# A nanobody against an Ohtaekwangia receiver domain

A proline, following a lysine in a surface loop, was the landmark of this site, beside a helix rich in hydrophobic side chains. The target was a response regulator receiver domain-containing protein from Ohtaekwangia. All structures and outcomes here were model predictions, not experimental results.

Target sequence: MVAHSHTVLLVDDEPVFNFITESLLKRVNLVKEVYSVFNGREAMKLLQESFQGLHNIPSHIFLDLNMPIMNGFSFLEEFSKLPRDQKEDIKIIVVSSSENPSDIAKVKSYGVEDYISKPLSPDTLKEILQ

Starting nanobody: QVQLVESGGGLVQAGGSLRLSCAASGRTGSIYAMGWFRQAPGKERESVAAILWDDDFTHYADSVKGRFTISRDNSKNTVYLQMNSLKPEDTAVYYCAALVFLSGGSGSTQTYWGQGTQVTVSS

The predicted pose of the binder on its target:
């Protein structure tokens, strides 16, 4: 069983959600490091810095769709422009309160297969990270 | 739609204890989680503790683990923060927060904040 191997980037503008999710991730014992940011711009900046060796490269990005400054769809658009060798080992999980079929279809149009409703549970996190 | 009122702050000597309360009112049936954050002068607001509303799961910042305990009383729509072994570094305005599912949406959430209560720990 893999323990402490993943680096996770949480992208959500709700600080209570980030705090709870970070705790759940650390307690399921599958995550080495968690970064939390509040919008897509901060997320892209952290990701670009990780490619430069300034941070661990995230293996997983938990992405909210509705955020100020740079929303989740805008982040997916910018992420889609990255070179394949930089992004192929990064899994994006959209975590959203929205069940709007057009949002789900749009997320899938970027090649993201994991669209999960809030709230997150330890069991769901284990399934995603295994 | 959710109002949060903190109480229980005050002045206490290092090593002492305080218990904060946060009473929620309004449309409380949609609360998912509640928590405590704090902000010292000139610093950013930081997380302290959180509790899921229907799933006794609790979480603490490393700086307060073993000293602070969050708990809830759903019959009173209230969360508590028991703060023991207080240090001058714990001096801050403490804010209650609630993460709430919005009605009419497909699971949209909103964070509501209380007004804050001052905790001052003297040496």
């Amino acid at each position: 069983m893999v323990a402490h191997s993943h680096t996770v980037l949480l992208v959500d503008d709700e600080p209570v959600f980030n705090f709870i999710t970070e705790s759940l991730l650390k307690r399921v014992n599958l995550v080495k490091e968690v970064y939390s940011v509040f919008n897509g711009r901060e997320a892209m900046k952290l990701l670009q810095e990780s490619f430069q060796g300034l941070h661990n490269i995230p293996s997983h990005i938990f992405l909210d769709l509705n955020m100020p400054i740079m929303n989740g769809f805008s982040f997916l658009e910018e992420f889609s422009k990255l070179p394949r060798d930089q992004k192929e080992d990064i899994k994006i999980i959209v975590v959203s309160s929205s069940e709007n079929p057009s949002d789900i279809a749009k997320v899938k149009s970027y090649g993201v297969e994991d669209y999960i409703s809030k709230p997150l549970s330890p069991d769901t996190l284990k399934e995603i990270l295994q | 739609q959710v109002q949060l009122v903190e109480s229980g702050g005050g002045l206490v000597q290092a090593g002492g204890s305080l218990r904060l309360s946060c009473a929620a009112s309004g449309r409380t049936g949609s609360i998912y989680a509640m928590g405590w954050f704090r902000q010292a002068p000139g610093k950013e607001r930081e997380s302290v503790a959180a509790i899921l509303w229907d799933d006794d799961f609790t979480h603490y910042a490393d700086s307060v683990k073993g000293r602070f305990t969050i708990s809830r009383d759903n019959s009173k729509n209230t969360v508590y923060l028991q703060m023991n072994s207080l240090k001058p570094e714990d001096t801050a305005v403490y804010y209650c927060a609630a993460l709430v599912f919005l009605s009419g949406g497909s699971g949209s959430t909103q964070t509501y904040w209380g007004q804050g209560t001052q905790v001052t720990v003297s040496s």

Numbering runs sequentially along each chain, without an antibody scheme. At the start, the binder's framework and all three CDRs covered the target helix from Pro15 to Arg27, while binder Tyr32 and Phe101 rested on the landmark, Pro119. Each mutant was built from, and compared with, the best design so far, the incumbent.

## CDR3 and the target's polar loop

The modeled complex suggested that p.Leu99Phe + p.Ser106Gly loosened binding, and the starting design stayed. Binder Leu99 had lain against target Val16 and Phe17, while binder Ser106 grazed the target's Ser97–Glu99 loop. The mutant could not be placed reliably, so its contacts offered no explanation and neither mutation could be singled out.

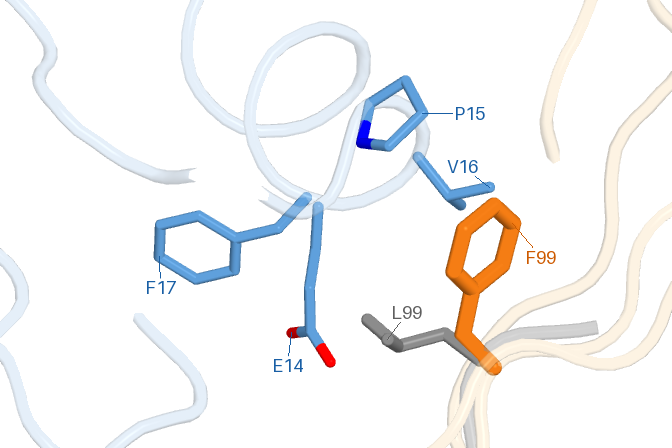
The p.Leu99Phe mutation, laid onto the earlier pose, with the old side chain gray, the new one orange, and target Glu14, Pro15, Val16 and Phe17 blue. Here and below, any dashes link polar atoms that lie close in one sampled model; the text goes by what most predictions agree on, which may be fewer bonds.

For binding to the target, p.Gly105Pro was predicted to be beneficial, and it was carried forward. The glycine had held no stable contact, whereas the proline's backbone hydrogen-bonded to target Ser98 and the backbone of target Asn100. Binder Gly104 also paired with the backbone of target Glu99, and binder Phe101 and Thr109 settled against target Phe17 and Glu14, respectively. Proline restricts backbone motion and may have held CDR3 in a shape suited to this loop.

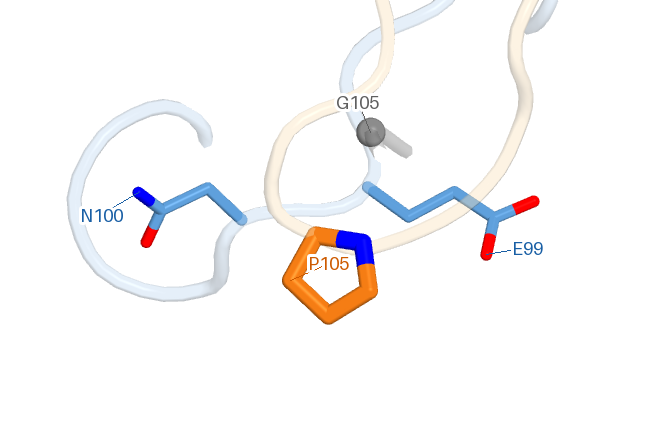
The p.Gly105Pro mutation beside target Glu99 and Asn100, with the old binder laid onto the new pose.

## CDR2, CDR3 and the charged edges

Incorporating p.Thr58Ala + p.Ser103Arg was expected to boost affinity, and both joined the incumbent. Binder position 58 lost its backbone hydrogen bond to target Arg27. At binder position 103, where serine had only brushed target Ser97 and Glu99, arginine formed a salt bridge with that glutamate and a hydrogen bond to the backbone of target Lys118. The charge pairing seemed the likelier source of the gain, although neither mutation was tested alone.

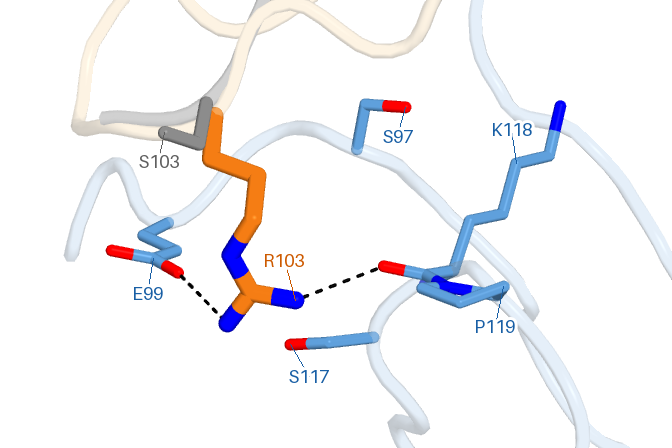
The p.Ser103Arg mutation among target Ser97, Glu99, Ser117, Lys118 and Pro119.

Modeling suggested that p.Asp56Gly left binding about the same, and it was not retained. Neither residue at this CDR2 position engaged the target consistently, which probably explained the indifference. Binder Lys65 came near the like-charged target Lys26 without an evident net cost.

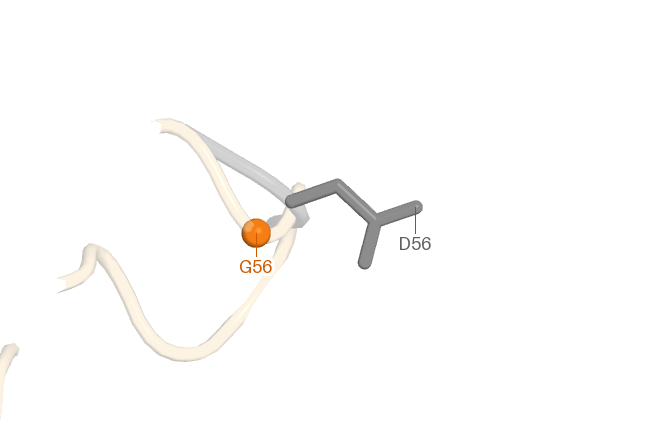
The p.Asp56Gly mutation, with no target residue near enough to draw.

## CDR1 and CDR3, between the helix and the loops

For binding, p.Leu99Ile + p.Leu102Ser was computed to be neutral, so the incumbent stood. Binder Ile99 covered target Val16 and Phe17 as leucine had, and binder position 102 still only skimmed target Ser97. Binder Tyr32 picked up target Ile20. The hydrophobic patch apparently accepted another aliphatic side chain of the same size.

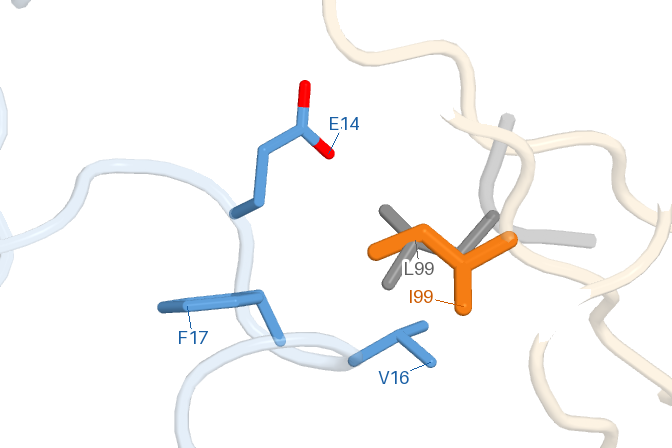
The p.Leu99Ile mutation with target Glu14, Val16 and Phe17.

Incorporating p.Ala33Phe + p.Arg103Tyr was predicted to reduce affinity sharply, and the pair was dropped. In CDR1, Ala33 had touched target Ile20; phenylalanine also reached target Val16 and Phe17, but binder Ala50 and Leu99 lost their hold on target Ile20 and Val16, respectively. Binder Tyr103 leaned on target Lys118 and kept the hydrogen bond to its backbone, but forfeited the salt bridge. Crowding and lost charge pairing could both have contributed.

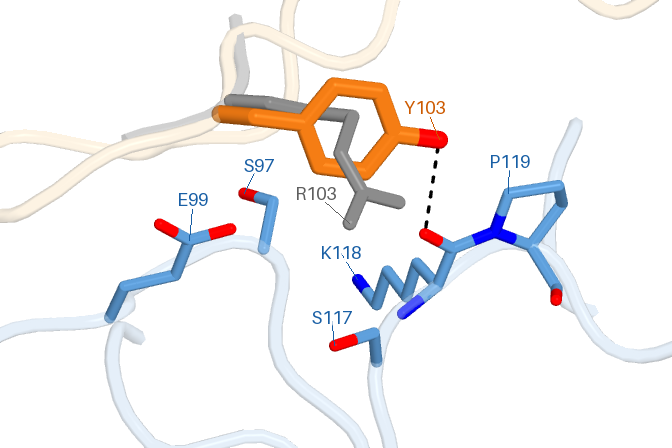
The p.Arg103Tyr mutation near target Ser97, Glu99, Ser117, Lys118 and Pro119.

The modeled complex indicated that p.Tyr32Lys weakened binding, so tyrosine stayed. Its ring had rested on target Pro119, whereas lysine found no lasting partner. CDR3 suffered too, with Phe101 leaving target Phe17 and Gly104 losing its backbone pairing with target Glu99. Aromatic rings stack well on proline, and this one may also have steadied the neighboring loop.

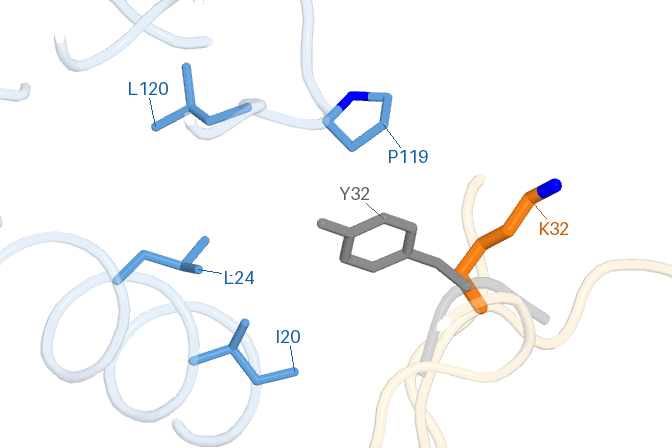
The p.Tyr32Lys mutation with target Ile20, Leu24, Pro119 and Leu120.

For binding, p.Phe101Asp was predicted to be detrimental, and it was discarded. The CDR3 phenylalanine had nestled against target Phe17, Lys118 and Pro119. Aspartate traded all of this for a hydrogen bond to target Ser97, and binder Trp113 came away from target Pro15. A short, charged side chain was probably poor cover for this largely nonpolar surface.

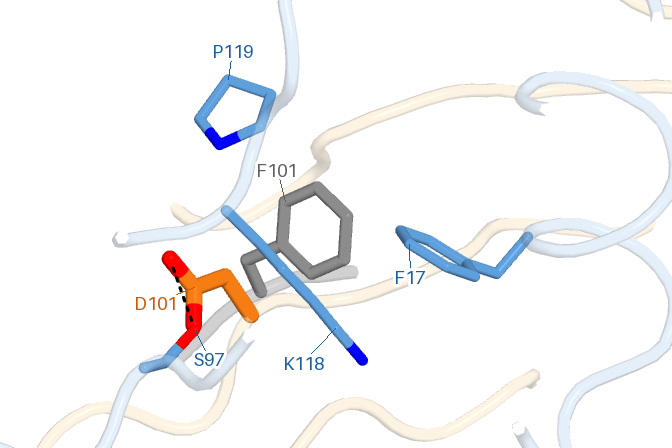
The p.Phe101Asp mutation among target Phe17, Ser97, Lys118 and Pro119.

Introducing p.Gly107Tyr was expected to lower affinity, and the glycine remained. It had lightly touched target Asn66, Ser97 and Ser98. Tyrosine pressed against target Ser97, but binder Gly104 lost its pairing with target Glu99, and binder Thr109 lost its packing with target Glu14 and its hydrogen bond to target Ser97. The bulk, or the loss of glycine's flexibility, may have distorted CDR3.

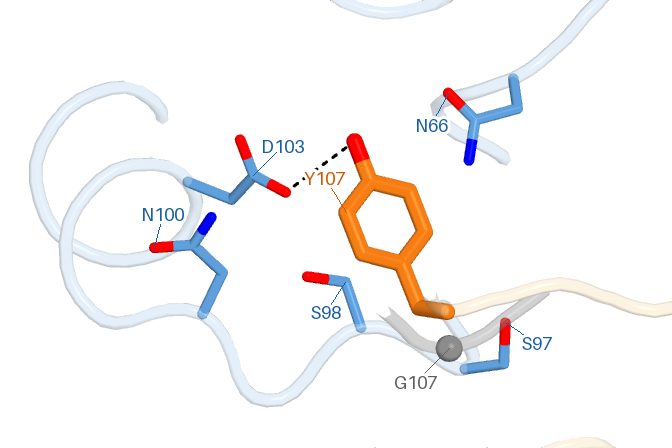
The p.Gly107Tyr mutation with target Asn66, Ser97, Ser98, Asn100 and Asp103.

The modeled complex suggested that p.Phe101Ile tightened binding, and this mutant became the incumbent. Isoleucine gave up target Phe17 but stayed against target Lys118 and Pro119. Binder Gly104 gained a backbone pairing with target Ser97, while binder Thr109 lost a hydrogen bond to target Lys118. A smaller side chain that was still hydrophobic perhaps let CDR3 seat more closely on the polar loop.

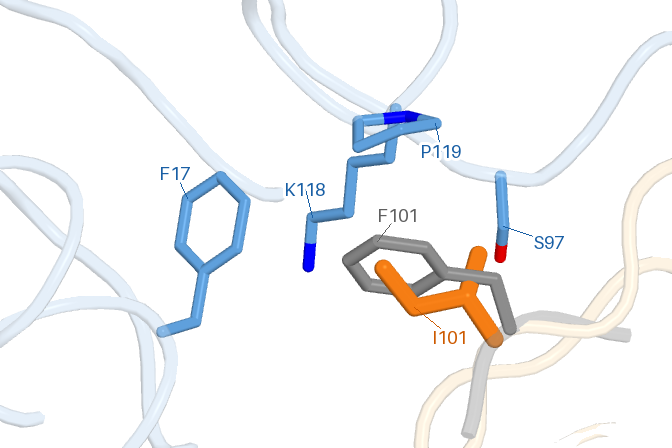
The p.Phe101Ile mutation among target Phe17, Ser97, Lys118 and Pro119.

## Along the target helix, from Glu14 to Arg27

For binding, p.Leu99Phe on its own was computed to be detrimental, and leucine was kept. Both side chains lay against target Glu14, Val16 and Phe17, so the differences appeared elsewhere. Binder His59 lost target Ile20 and Leu24, binder Phe57 gained target Ser23, and binder Thr109 no longer bonded to target Ser97. The larger ring may have nudged the nanobody out of position.

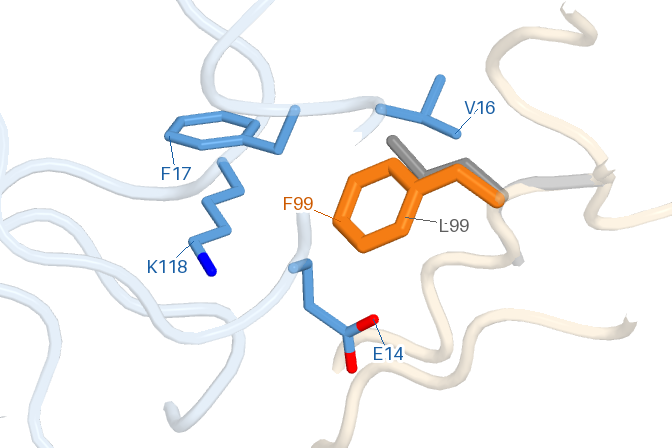
The p.Leu99Phe mutation with target Glu14, Val16, Phe17 and Lys118.

Incorporating p.His59Leu + p.Thr111Ile was predicted to reduce affinity, and neither was adopted. In CDR2, His59 had spanned target Phe19, Ile20, Ser23 and Leu24 and hydrogen-bonded to the serine; leucine merely touched Ile20 and Ser23. In CDR3, Thr111 had hydrogen-bonded to target Glu14 through backbone and side chain, whereas isoleucine offered only packing with target Glu14 and Val16. Either loss of polar bonding could have been responsible.

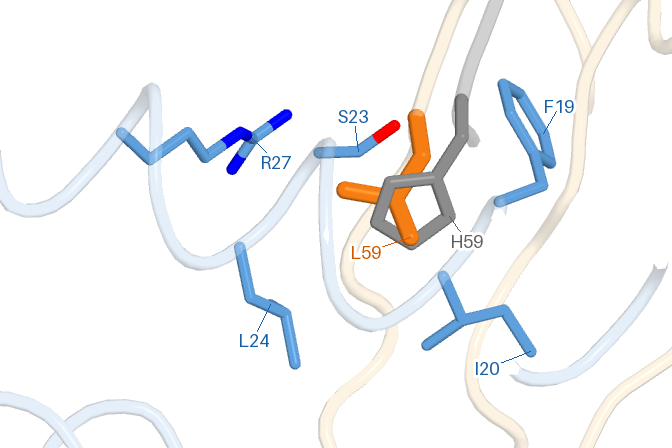
The p.His59Leu mutation beside target Phe19, Ile20, Ser23, Leu24 and Arg27.

Modeling suggested that p.Arg103Tyr + p.Thr109Ser loosened binding, leaving the incumbent in place. Binder Tyr103 exchanged the arginine's salt bridge and hydrogen bond for contact with target Lys118 and Pro119, while binder Ile101 lost that proline. Binder Thr109 had leaned on target Glu14 and bonded to target Ser97, but serine scarcely reached either. The missing charge and the missing methyl group were both plausible causes.

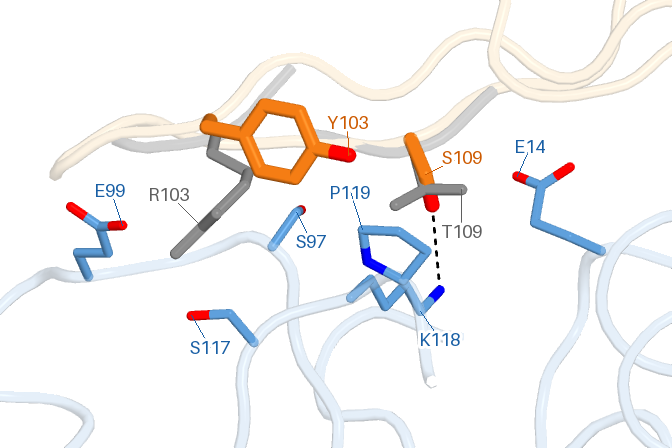
The p.Arg103Tyr + p.Thr109Ser mutations with target Glu14, Ser97, Glu99, Ser117, Lys118 and Pro119.

For binding, p.Thr109Tyr was predicted to be strongly detrimental, and it was set aside. Tyrosine lay against target Glu14 and Lys118 without the threonine's hydrogen bond to target Ser97. Binder Ile101 lost target Lys118, and binder His59 lost target Ile20 and Leu24. Such widespread changes suggested a ring too large for the space.

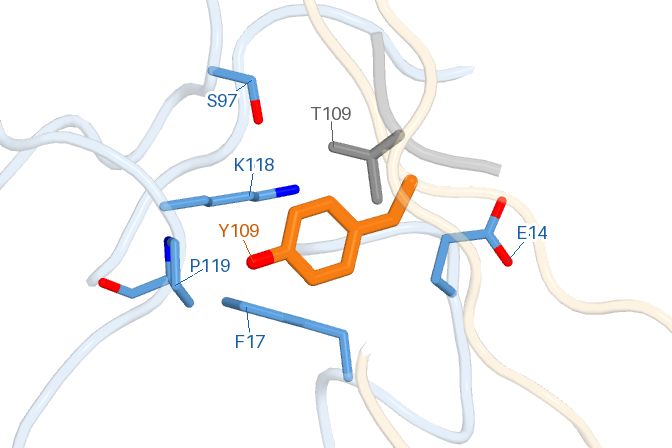
The p.Thr109Tyr mutation among target Glu14, Phe17, Ser97, Lys118 and Pro119.

Incorporating p.Phe57Glu + p.Val100Thr was expected to raise affinity, and both were kept. Binder Phe57 had rested on target Arg27, whereas glutamate only grazed it and target Leu24. Binder Ala58 gained a backbone hydrogen bond to target Arg27, and binder Thr109 lost its bond to target Ser97. Binder position 100 had no stable contact before or after. An acid near the arginine may have helped, but no salt bridge appeared, and the contacts left the gain largely unexplained.

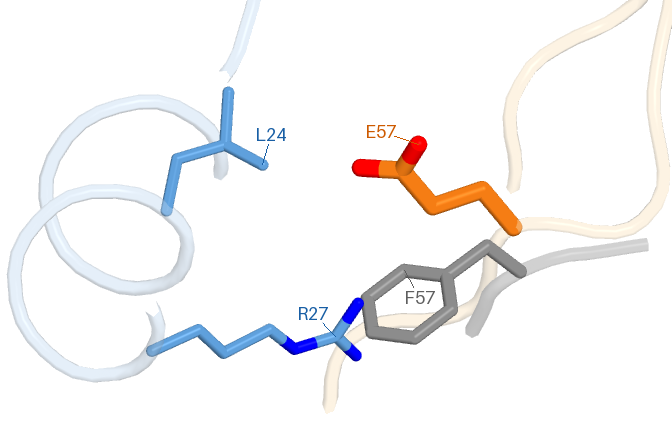
The p.Phe57Glu mutation beside target Leu24 and Arg27.

## The whole interface

The best design carried p.Phe57Glu + p.Thr58Ala + p.Val100Thr + p.Phe101Ile + p.Ser103Arg + p.Gly105Pro. It was predicted to bind far better than the starting nanobody, with a confidently modeled interface.

Final nanobody: QVQLVESGGGLVQAGGSLRLSCAASGRTGSIYAMGWFRQAPGKERESVAAILWDDDEAHYADSVKGRFTISRDNSKNTVYLQMNSLKPEDTAVYYCAALTILRGPSGSTQTYWGQGTQVTVSS

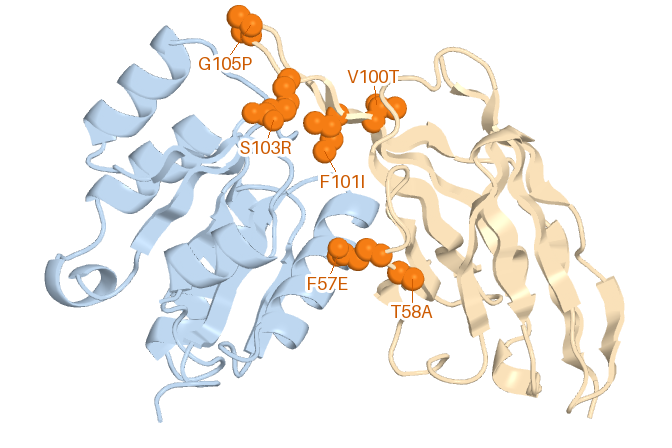
The final complex, with the target pale blue, the binder pale orange, and side chains that differ from the start as orange spheres.

Along the target helix, the predictions favored close hydrophobic cover from binder Phe37, Ala50, Trp113 and an aliphatic residue at 99, together with the hydrogen-bonding His59. Over target Pro119, they favored an aromatic ring at binder position 32 and a compact hydrophobe at 101. Target Glu14 was best met by the small, polar binder Thr109 and Thr111.

At the target's polar loop, the predictions favored proline at binder position 105 and glycine at 107, with binder Gly104 pairing backbone to backbone. They also favored binder Arg103 opposite target Glu99 and, more tentatively, binder Glu57 near target Arg27, though each arrived with a second mutation.

The predictions argued against aromatic rings at binder positions 99, 107 and especially 109, and against lysine at 32 or aspartate at 101. Phenylalanine at 33, tyrosine at 103, serine at 109 and hydrophobic replacements at 59 and 111 were suspect only from paired mutations. Overall, the models preferred a well-shaped CDR3 with matched polar contacts to added aromatic bulk.